Designing a minibinder against an MmoB/DmpM family protein

The surface our binder covers is a stretch of beta strands, bordered by loops and small pieces of helix, on an MmoB/DmpM family protein from Nevskiaceae. The structures and binding outcomes we discuss are all computed, with no affinity measurements behind them.

Here is the target: MSDVTSAIWKESHKVTAKLINGADAEAIAAVMSAAHPDLVVKDFGSYLALERERELIFRLADIAEELGHKFEVPDFLTVLASYTGQVDVQDDTVSITEFAA

And here is the starting minibinder, 81 residues long: SKEEAIRKFKELFDEIAEDDVKDIRELYGDDVKITQTPPYFSVKFDKKKNRYEVTGAQIIDPSKGGRVGANIILMLEYIPN

Co-folded model of the target and the binder:
């Protein structure tokens, strides 16, 4: 009888965005952390990983306010190195949501 | 230099790709097959910002989960010496 009960998580609802580290990524992480206490931010030096259950919603106007200058969809997509989930791009938001189960 | 910027960009790109594979394994399990294309890079000098911009893309796709991996353009700011 196997006595190993270490769970390999069979599924995760985690959504991840990985951002090229720099002033933009720091502002994004600050805005997102303030808006979502459940957000996990991992700093790998060269990039940041933002992790949350089910969704990450980036409101570009809030990020622009943090930066003190314009920050539009093309600027955000330049910082977004990779992600897991489904990306939806709107006029002033970029959303990353879990895949449908 | 331009060559150094490209090298640093590739190192960052590879580092992130390894972590992406880990994340995909966490989502789909260890037995999923992952398709990963070779990265593509281009370099442009941005006169307004006085810097080299390096852009690139790579697809990391779990073949079984039906998920398409990210196509991400990466920018590396480098001030010429």
């Amino acid at each position: 009888m196997s006595d190993v009960t270490s769970a390999i998580w069979k599924e995760s609802h985690k959504v991840t965005a990985k951002l090229i580290n720099g002033a933009d990524a720091e502002a994004i992480a600050a805005v997102m952390s303030a808006a979502h206490p459940d957000l996990v931010v991992k700093d790998f030096g060269s990039y940041l990983a933002l992790e949350r259950e089910r969704e990450l919603i980036f409101r570009l106007a809030d990020i622009a306010e943090e930066l003190g200058h314009k920050f539009e969809v093309p600027d955000f997509l330049t910082v977004l190195a990779s992600y897991t989930g489904q990306v939806d791009v709107q006029d002033d938001t970029v959303s990353i949501t879990e895949f449908a189960a | 230099s331009k060559e150094e910027a490209i090298r640093k960009f590739k190192e960052l790109f590879d580092e992130i790709a390894e972590d992406d594979v880990k994340d995909i394994r966490e989502l789909y399990g260890d037995d999923v097959k992952i398709t990963q294309t070779p990265p593509y890079f281009s370099v442009k000098f941005d006169k307004k910002k006085n810097r080299y911009e390096v852009t690139g893309a790579q697809i990391i796709d779990p073949s079984k989960g039906g998920r398409v991996g990210a196509n991400i353009i990466l920018m590396l700011e480098y001030i010429p010496n």

Each candidate makes one replacement in the best binder so far, which we call the template, and is compared with it. The starting design has no dependable modelled position on the target.

Does D20N leave the binder better or worse at binding than the template? Worse, by prediction. This replacement removes a negative charge from the binder's first helix. Neither version docks convincingly, so there are no contacts to explain the drop, and Asp20 stays.

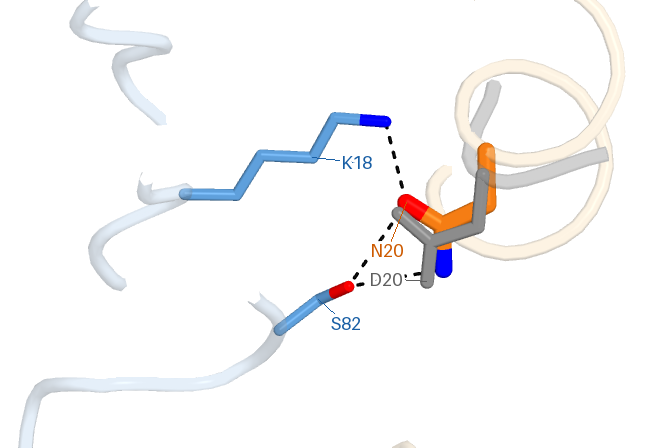
D20N near the target's Lys18 and Ser82, with the old side chain in gray, the new one in orange and the target's residues in blue. Only one of the repeated predictions is pictured each time, with dashes for its possible hydrogen bonds; a bond that most other predictions lack is treated as absent in the text.

Is the interaction with the target likely to be reinforced by K47S? No, it is likely left as is. A long, positive lysine in a binder loop becomes a small, neutral serine, and the docking is uncertain with either. We keep the template.

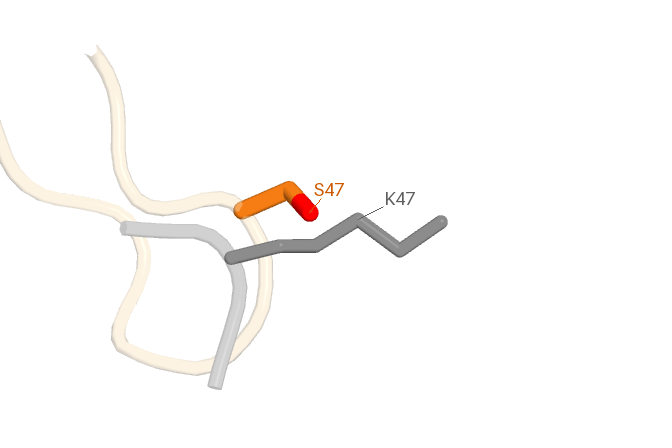
K47S, with the old binder laid onto the new pose and no target residue near enough to draw.

Does I73P cost us anything in binding? No, predicted binding holds. Proline lacks a backbone NH and usually suits a strand poorly, but neither design settles on the target, so we learn little about this spot in the binder's third strand. Ile73 remains.

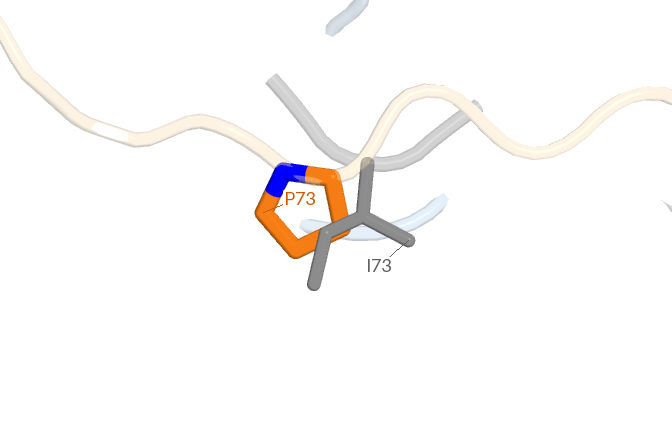
I73P, with no target residue near enough to draw.

Does the I72H variant lose affinity for the target? No, it is predicted to gain affinity. With isoleucine at this third-strand position there is no reliable docking. With histidine there is, and the backbone of the binder's His72 hydrogen-bonds to the backbone of the target's Ala81, as happens when strands pair edge to edge. Since isoleucine has the same backbone groups, the histidine side chain presumably helps indirectly, by favoring this arrangement. This candidate becomes the template.

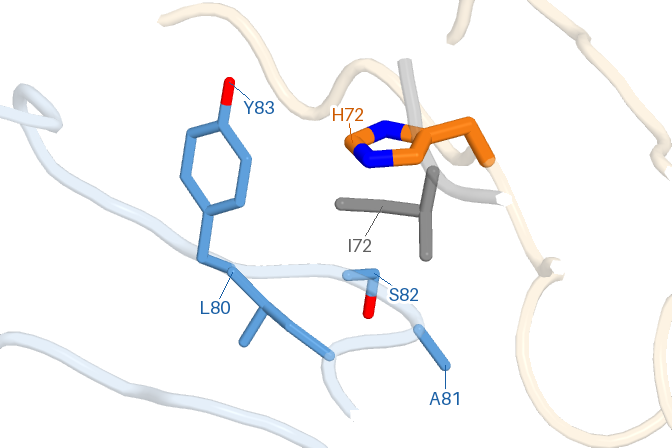
I72H beside the target's Leu80, Ala81, Ser82 and Tyr83.

Would you expect better or worse binding with D19E? The prediction is worse. Asp19, on the binder's first helix, forms a salt bridge with the target's Lys18 and both hydrogen-bonds to and rests against the target's Tyr47. With glutamate, the binder no longer docks reliably. The charge is the same, so the likely trouble is reach: an extra methylene moves the carboxylate from where it suits both partners. We keep Asp19.

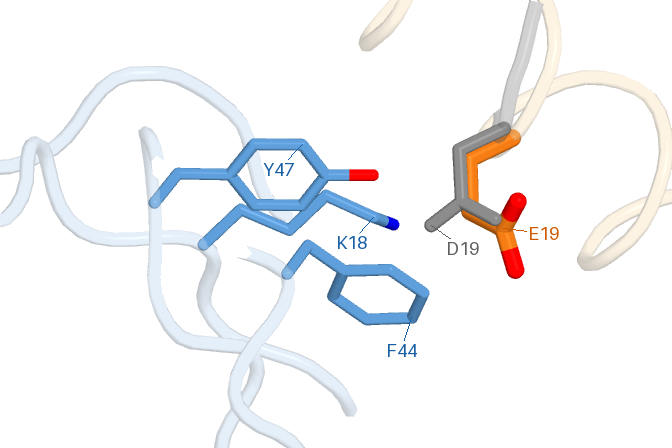
D19E with the target's Lys18, Phe44 and Tyr47.

Is K64Y likely to strengthen the interaction? Yes, the model has it greatly strengthened. Lys64, in a binder loop, has no lasting contact with the target, whereas tyrosine lies against the target's Trp9. The whole binder also shifts. Its Asn71 gains a hydrogen bond to the target's Thr84, and its His72 now packs against the target's Tyr83 and pairs with it backbone to backbone. One aromatic ring meeting another plausibly anchors the loop and helps the strand settle. Tyr64 joins His72 in the template.

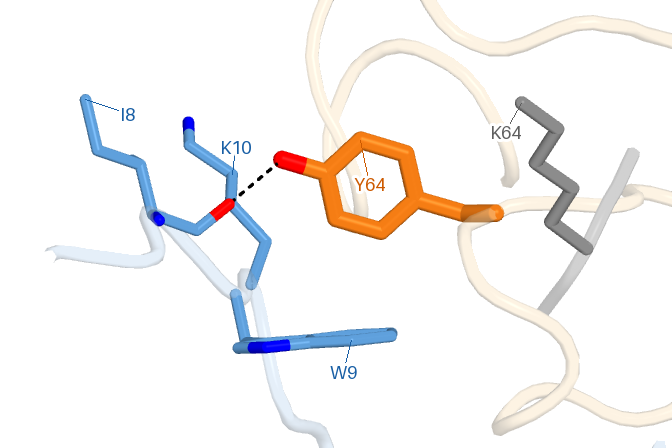
K64Y near the target's Ile8, Trp9 and Lys10, with the old binder laid onto the new pose.

Does D20N cost any binding on this template? Yes, a great deal of predicted binding is lost. Now we can see what the binder's Asp20 does: it makes a salt bridge with the target's Lys18 and a hydrogen bond to its Ser82. With asparagine, no dependable complex emerges. Asparagine is about the same size and can still hydrogen-bond, which points to the negative charge as the thing that matters. Asp20 stays.

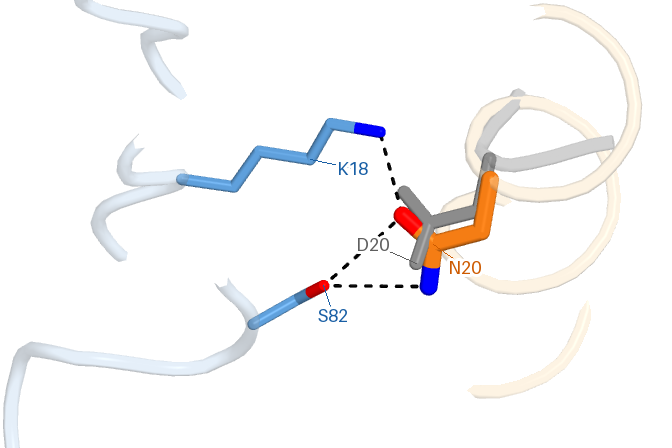
D20N with the target's Lys18 and Ser82.

Does the L27E variant give up affinity? No, its predicted affinity rises sharply. Leu27, further along the binder's first helix, merely leans on the target's Ser12 and Lys14, a greasy side chain against polar ones. Glutamate keeps the packing against Ser12, adds a hydrogen bond to it and forms a salt bridge with Lys14. That chemical match seems to outweigh some losses nearby: the binder's Asp19 gives up its salt bridge to Lys18, and its Asn71 the hydrogen bond to Thr84. The binder's Glu15, meanwhile, trades packing on the target's Tyr47 for a hydrogen bond to Ser46. We carry Glu27 into the template.

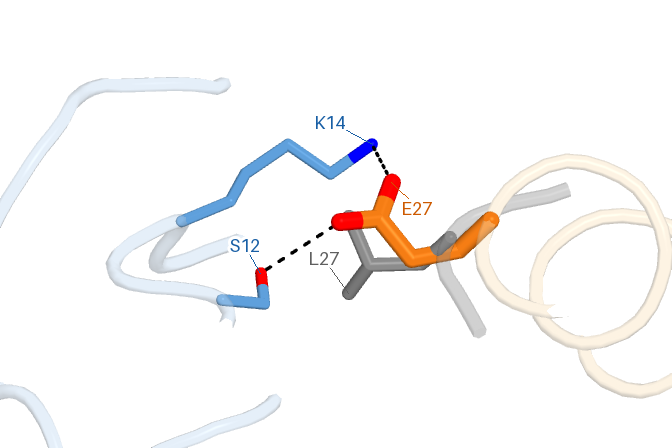
L27E with the target's Ser12 and Lys14.

Is binding better or worse with I73V? Neither; in the model it looks about equal. The binder's Ile73 only grazes the target's Ala81 and Ser82, and valine does the same. Both are beta-branched residues comfortable in a strand, and the missing carbon apparently does little at the interface. The template is unchanged.

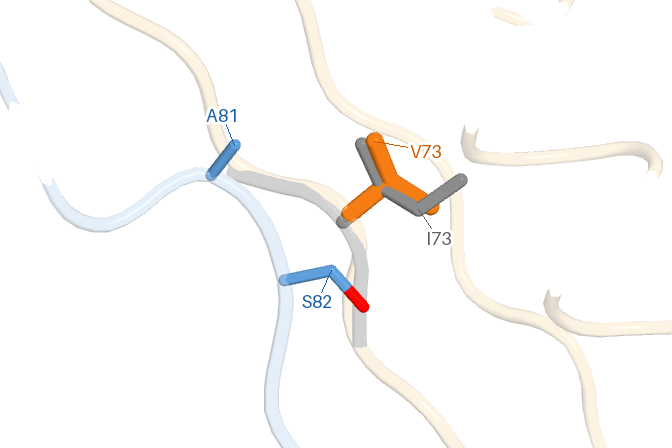
I73V beside the target's Ala81 and Ser82.

Should we expect V68P to reinforce the interaction? No, it is likely to undermine it badly. Val68, in the binder loop leading into the third strand, only brushes the target's Lys10, and proline makes no lasting contact. The larger change is downstream, where the binder's His72 loses its backbone hydrogen bonds with the target's Ser82 and Tyr83, along with its packing against Tyr83. Proline's rigid backbone may keep the loop from delivering the strand to its partner. We keep Val68.

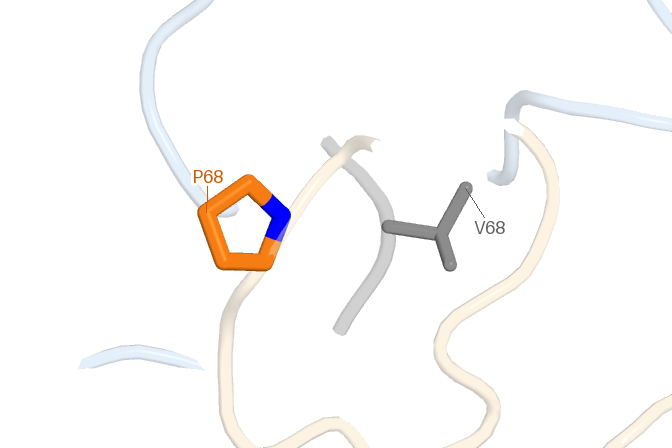
V68P, with the old binder laid onto the new pose and no target residue near enough to draw.

Do we pay anything in binding for R67W? Yes, the predicted loss is large. Arg67, in the same binder loop, lies against the target's Trp9, while tryptophan hardly reaches it, and the binder shifts. Its Asn71 leaves the target's Thr84, and its His72 loses the backbone bonds with Ser82 and Tyr83. The binder's Asp20 and His72 find new packing on Lys18 and Ser82, but its Asp23 ends up near the target's Glu51, negative beside negative. A bulky, neutral ring seems a poor substitute for a flexible, positive chain here. Arg67 stays.

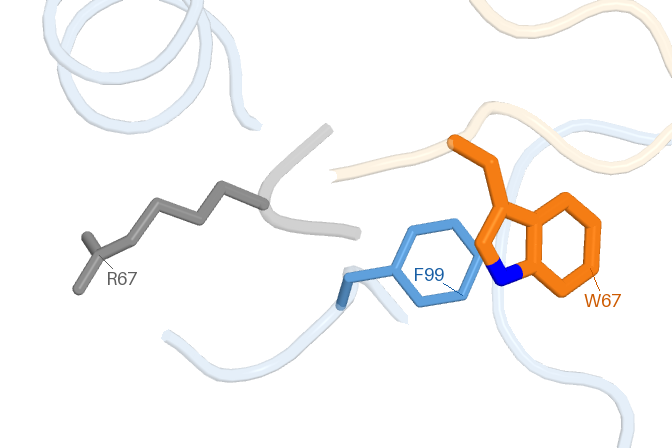
R67W near the target's Phe99, with the old binder laid onto the new pose.

Does the N71L variant lose affinity? Yes, predicted affinity drops. Asparagine and leucine both sit against the target's Thr84 from the binder's third strand. With leucine, the binder's Ile73 gains packing on the target's Ser82, while the backbone hydrogen bond between His72 and Ser82 disappears. A polar amide may be the better neighbor for threonine's hydroxyl, though these small changes do not settle the cause. We keep Asn71.

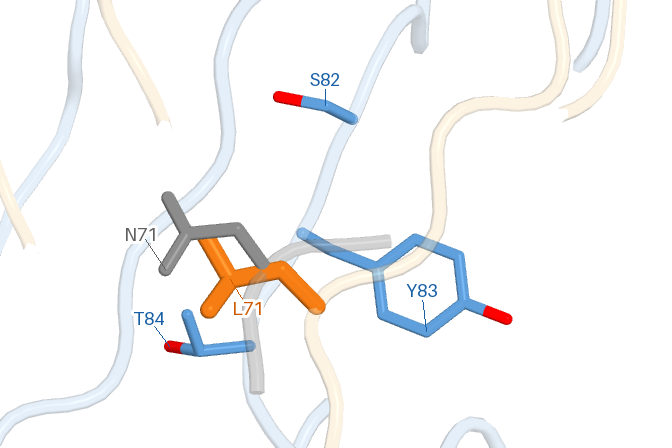
N71L with the target's Ser82, Tyr83 and Thr84.

Does Y64R leave the binder better or worse off? Much worse, according to the model. The binder's Tyr64 packs against both Trp9 and Lys10 of the target, and arginine keeps only Trp9. The binder's Arg67 also comes off Trp9, and a new contact between its Ala70 and the target's Phe99 does not make up the difference. Lysine and arginine have both done poorly at position 64, suggesting that a neutral ring fits beside the target's Lys10 better than another positive charge. Tyr64 stays.

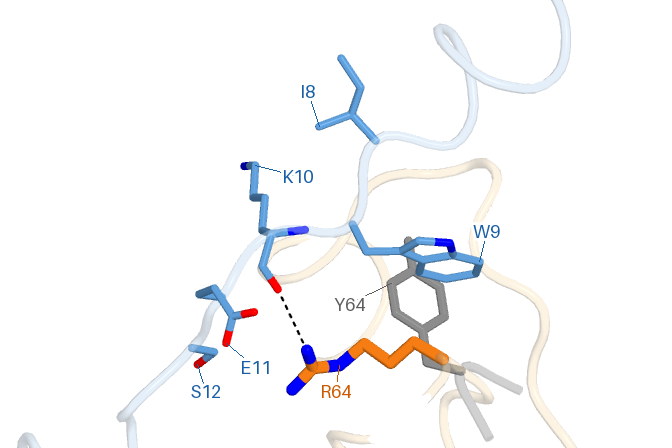
Y64R beside the target's Ile8, Trp9, Lys10, Glu11 and Ser12.

Is the interaction likely to be reinforced by R67M? No, it is likely to be severely weakened. Where arginine rests on the target's Trp9, methionine only skims its Tyr83. The binder's Tyr64 loses Trp9 too, and the backbone bond between His72 and the target's Ser82 goes. Methionine is long and flexible but uncharged, so those two qualities alone appear insufficient to hold this loop in place. We keep the template.

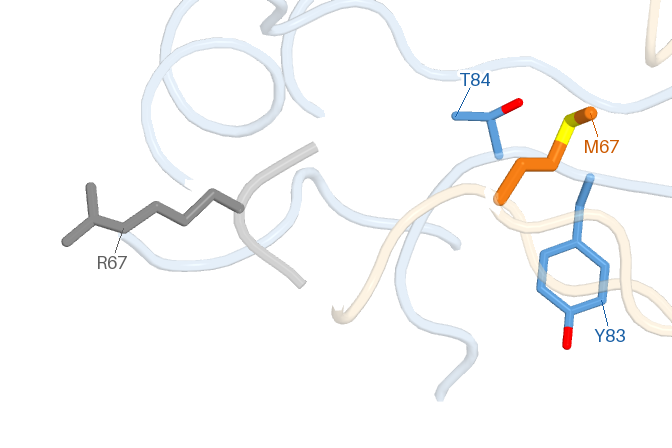
R67M near the target's Tyr83 and Thr84, with the old binder laid onto the new pose.

Does L74A cost us binding? Yes, a large amount by prediction. Leu74, in the binder's third strand, pairs through its backbone with the target's Ala81. Alanine keeps that bond and even packs against Ala81, but further along, the binder's Leu76 and Tyr78 both lose contact with the target's Thr78. Leucine's bulk probably supports this end of the strand, so a position that bonds through its backbone can still depend on its side chain. Leu74 stays.

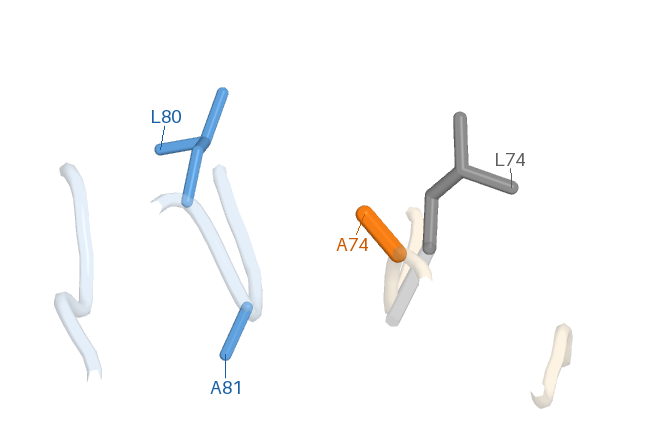
L74A with the target's Leu80 and Ala81.

Does the R67K variant lose affinity for the target? No, predicted affinity is about preserved. Lysine gives up arginine's packing on the target's Trp9 and only grazes its Phe99, and the backbone bond between the binder's His72 and the target's Ser82 is lost here too. Evidently neither contact is indispensable by itself. Lysine shares with arginine a positive charge that tryptophan and methionine lack, so charge is the best guess at what this position needs, although no salt bridge shows why. With no clear gain, we keep Arg67.

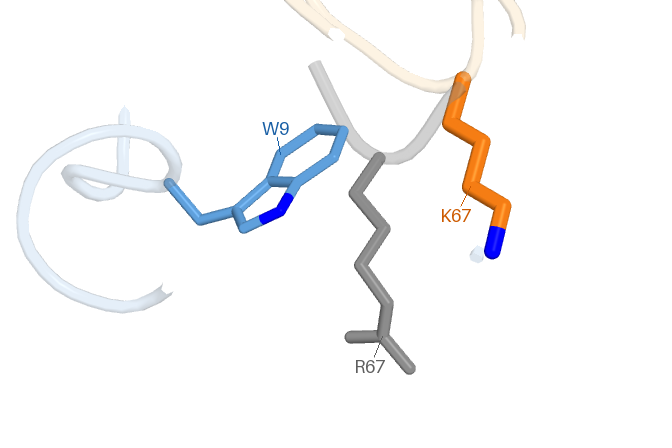
R67K near the target's Trp9, with the old binder laid onto the new pose.

Is the binder better or worse with Y28K? It is predicted to be far worse. Tyr28, on the binder's first helix, packs against the target's Ser12, whereas lysine just brushes its Ile8 and Lys10. The binder's neighboring Glu27 loses its salt bridge to the target's Lys14, its Asn71 leaves Thr84, and its His72 loses the backbone bond with Ser82. Removing the ring and adding a positive charge near the target's lysines may both contribute. Tyr28 stays.

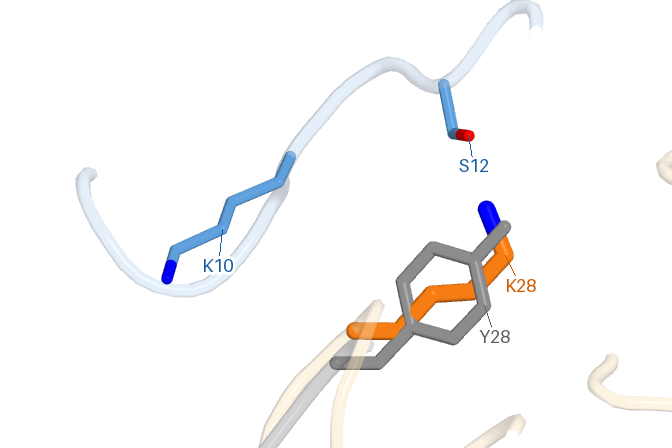
Y28K with the target's Lys10 and Ser12.

The best design overall carries I72H, K64Y and L27E. It docks convincingly in the model and is predicted to bind far better than the start. Its sequence is: SKEEAIRKFKELFDEIAEDDVKDIREEYGDDVKITQTPPYFSVKFDKKKNRYEVTGAQIIDPSYGGRVGANHILMLEYIPN

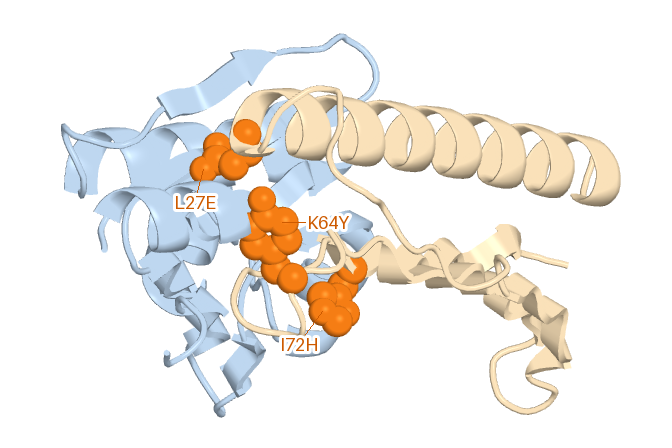
The whole final complex, with the target in pale blue, the binder in pale orange and the side chains that differ from the start as orange spheres.

So what does this target want from a binder? The predictions favor, first, an acidic helix facing the target's lysines: Glu27 for Lys14 and Ser12, Asp20 and Asp23 for Lys18, and the short Asp19 for Tyr47, with Tyr28 resting on Ser12. The binder's Leu12, Glu15 and Ile16 also meet the target's Ile20, Ser46 and Tyr47, though none is varied here.

Second, they favor a strand running along the target's Ala81 to Thr84, with histidine at binder position 72, asparagine rather than leucine at 71, and leucine's bulk at 74, which seems to keep the binder's Leu76 and Tyr78 on the target's Thr78. Position 73 accepts valine as readily as isoleucine. Third, they favor a loop that sets the aromatic Tyr64 against the target's Trp9 and Lys10, with arginine or lysine at 67.

They argue against neutralizing the binder's Asp20, lengthening Asp19, shrinking Leu74, putting proline at 68, placing a positive side chain at 28 or 64, and using tryptophan or methionine at 67.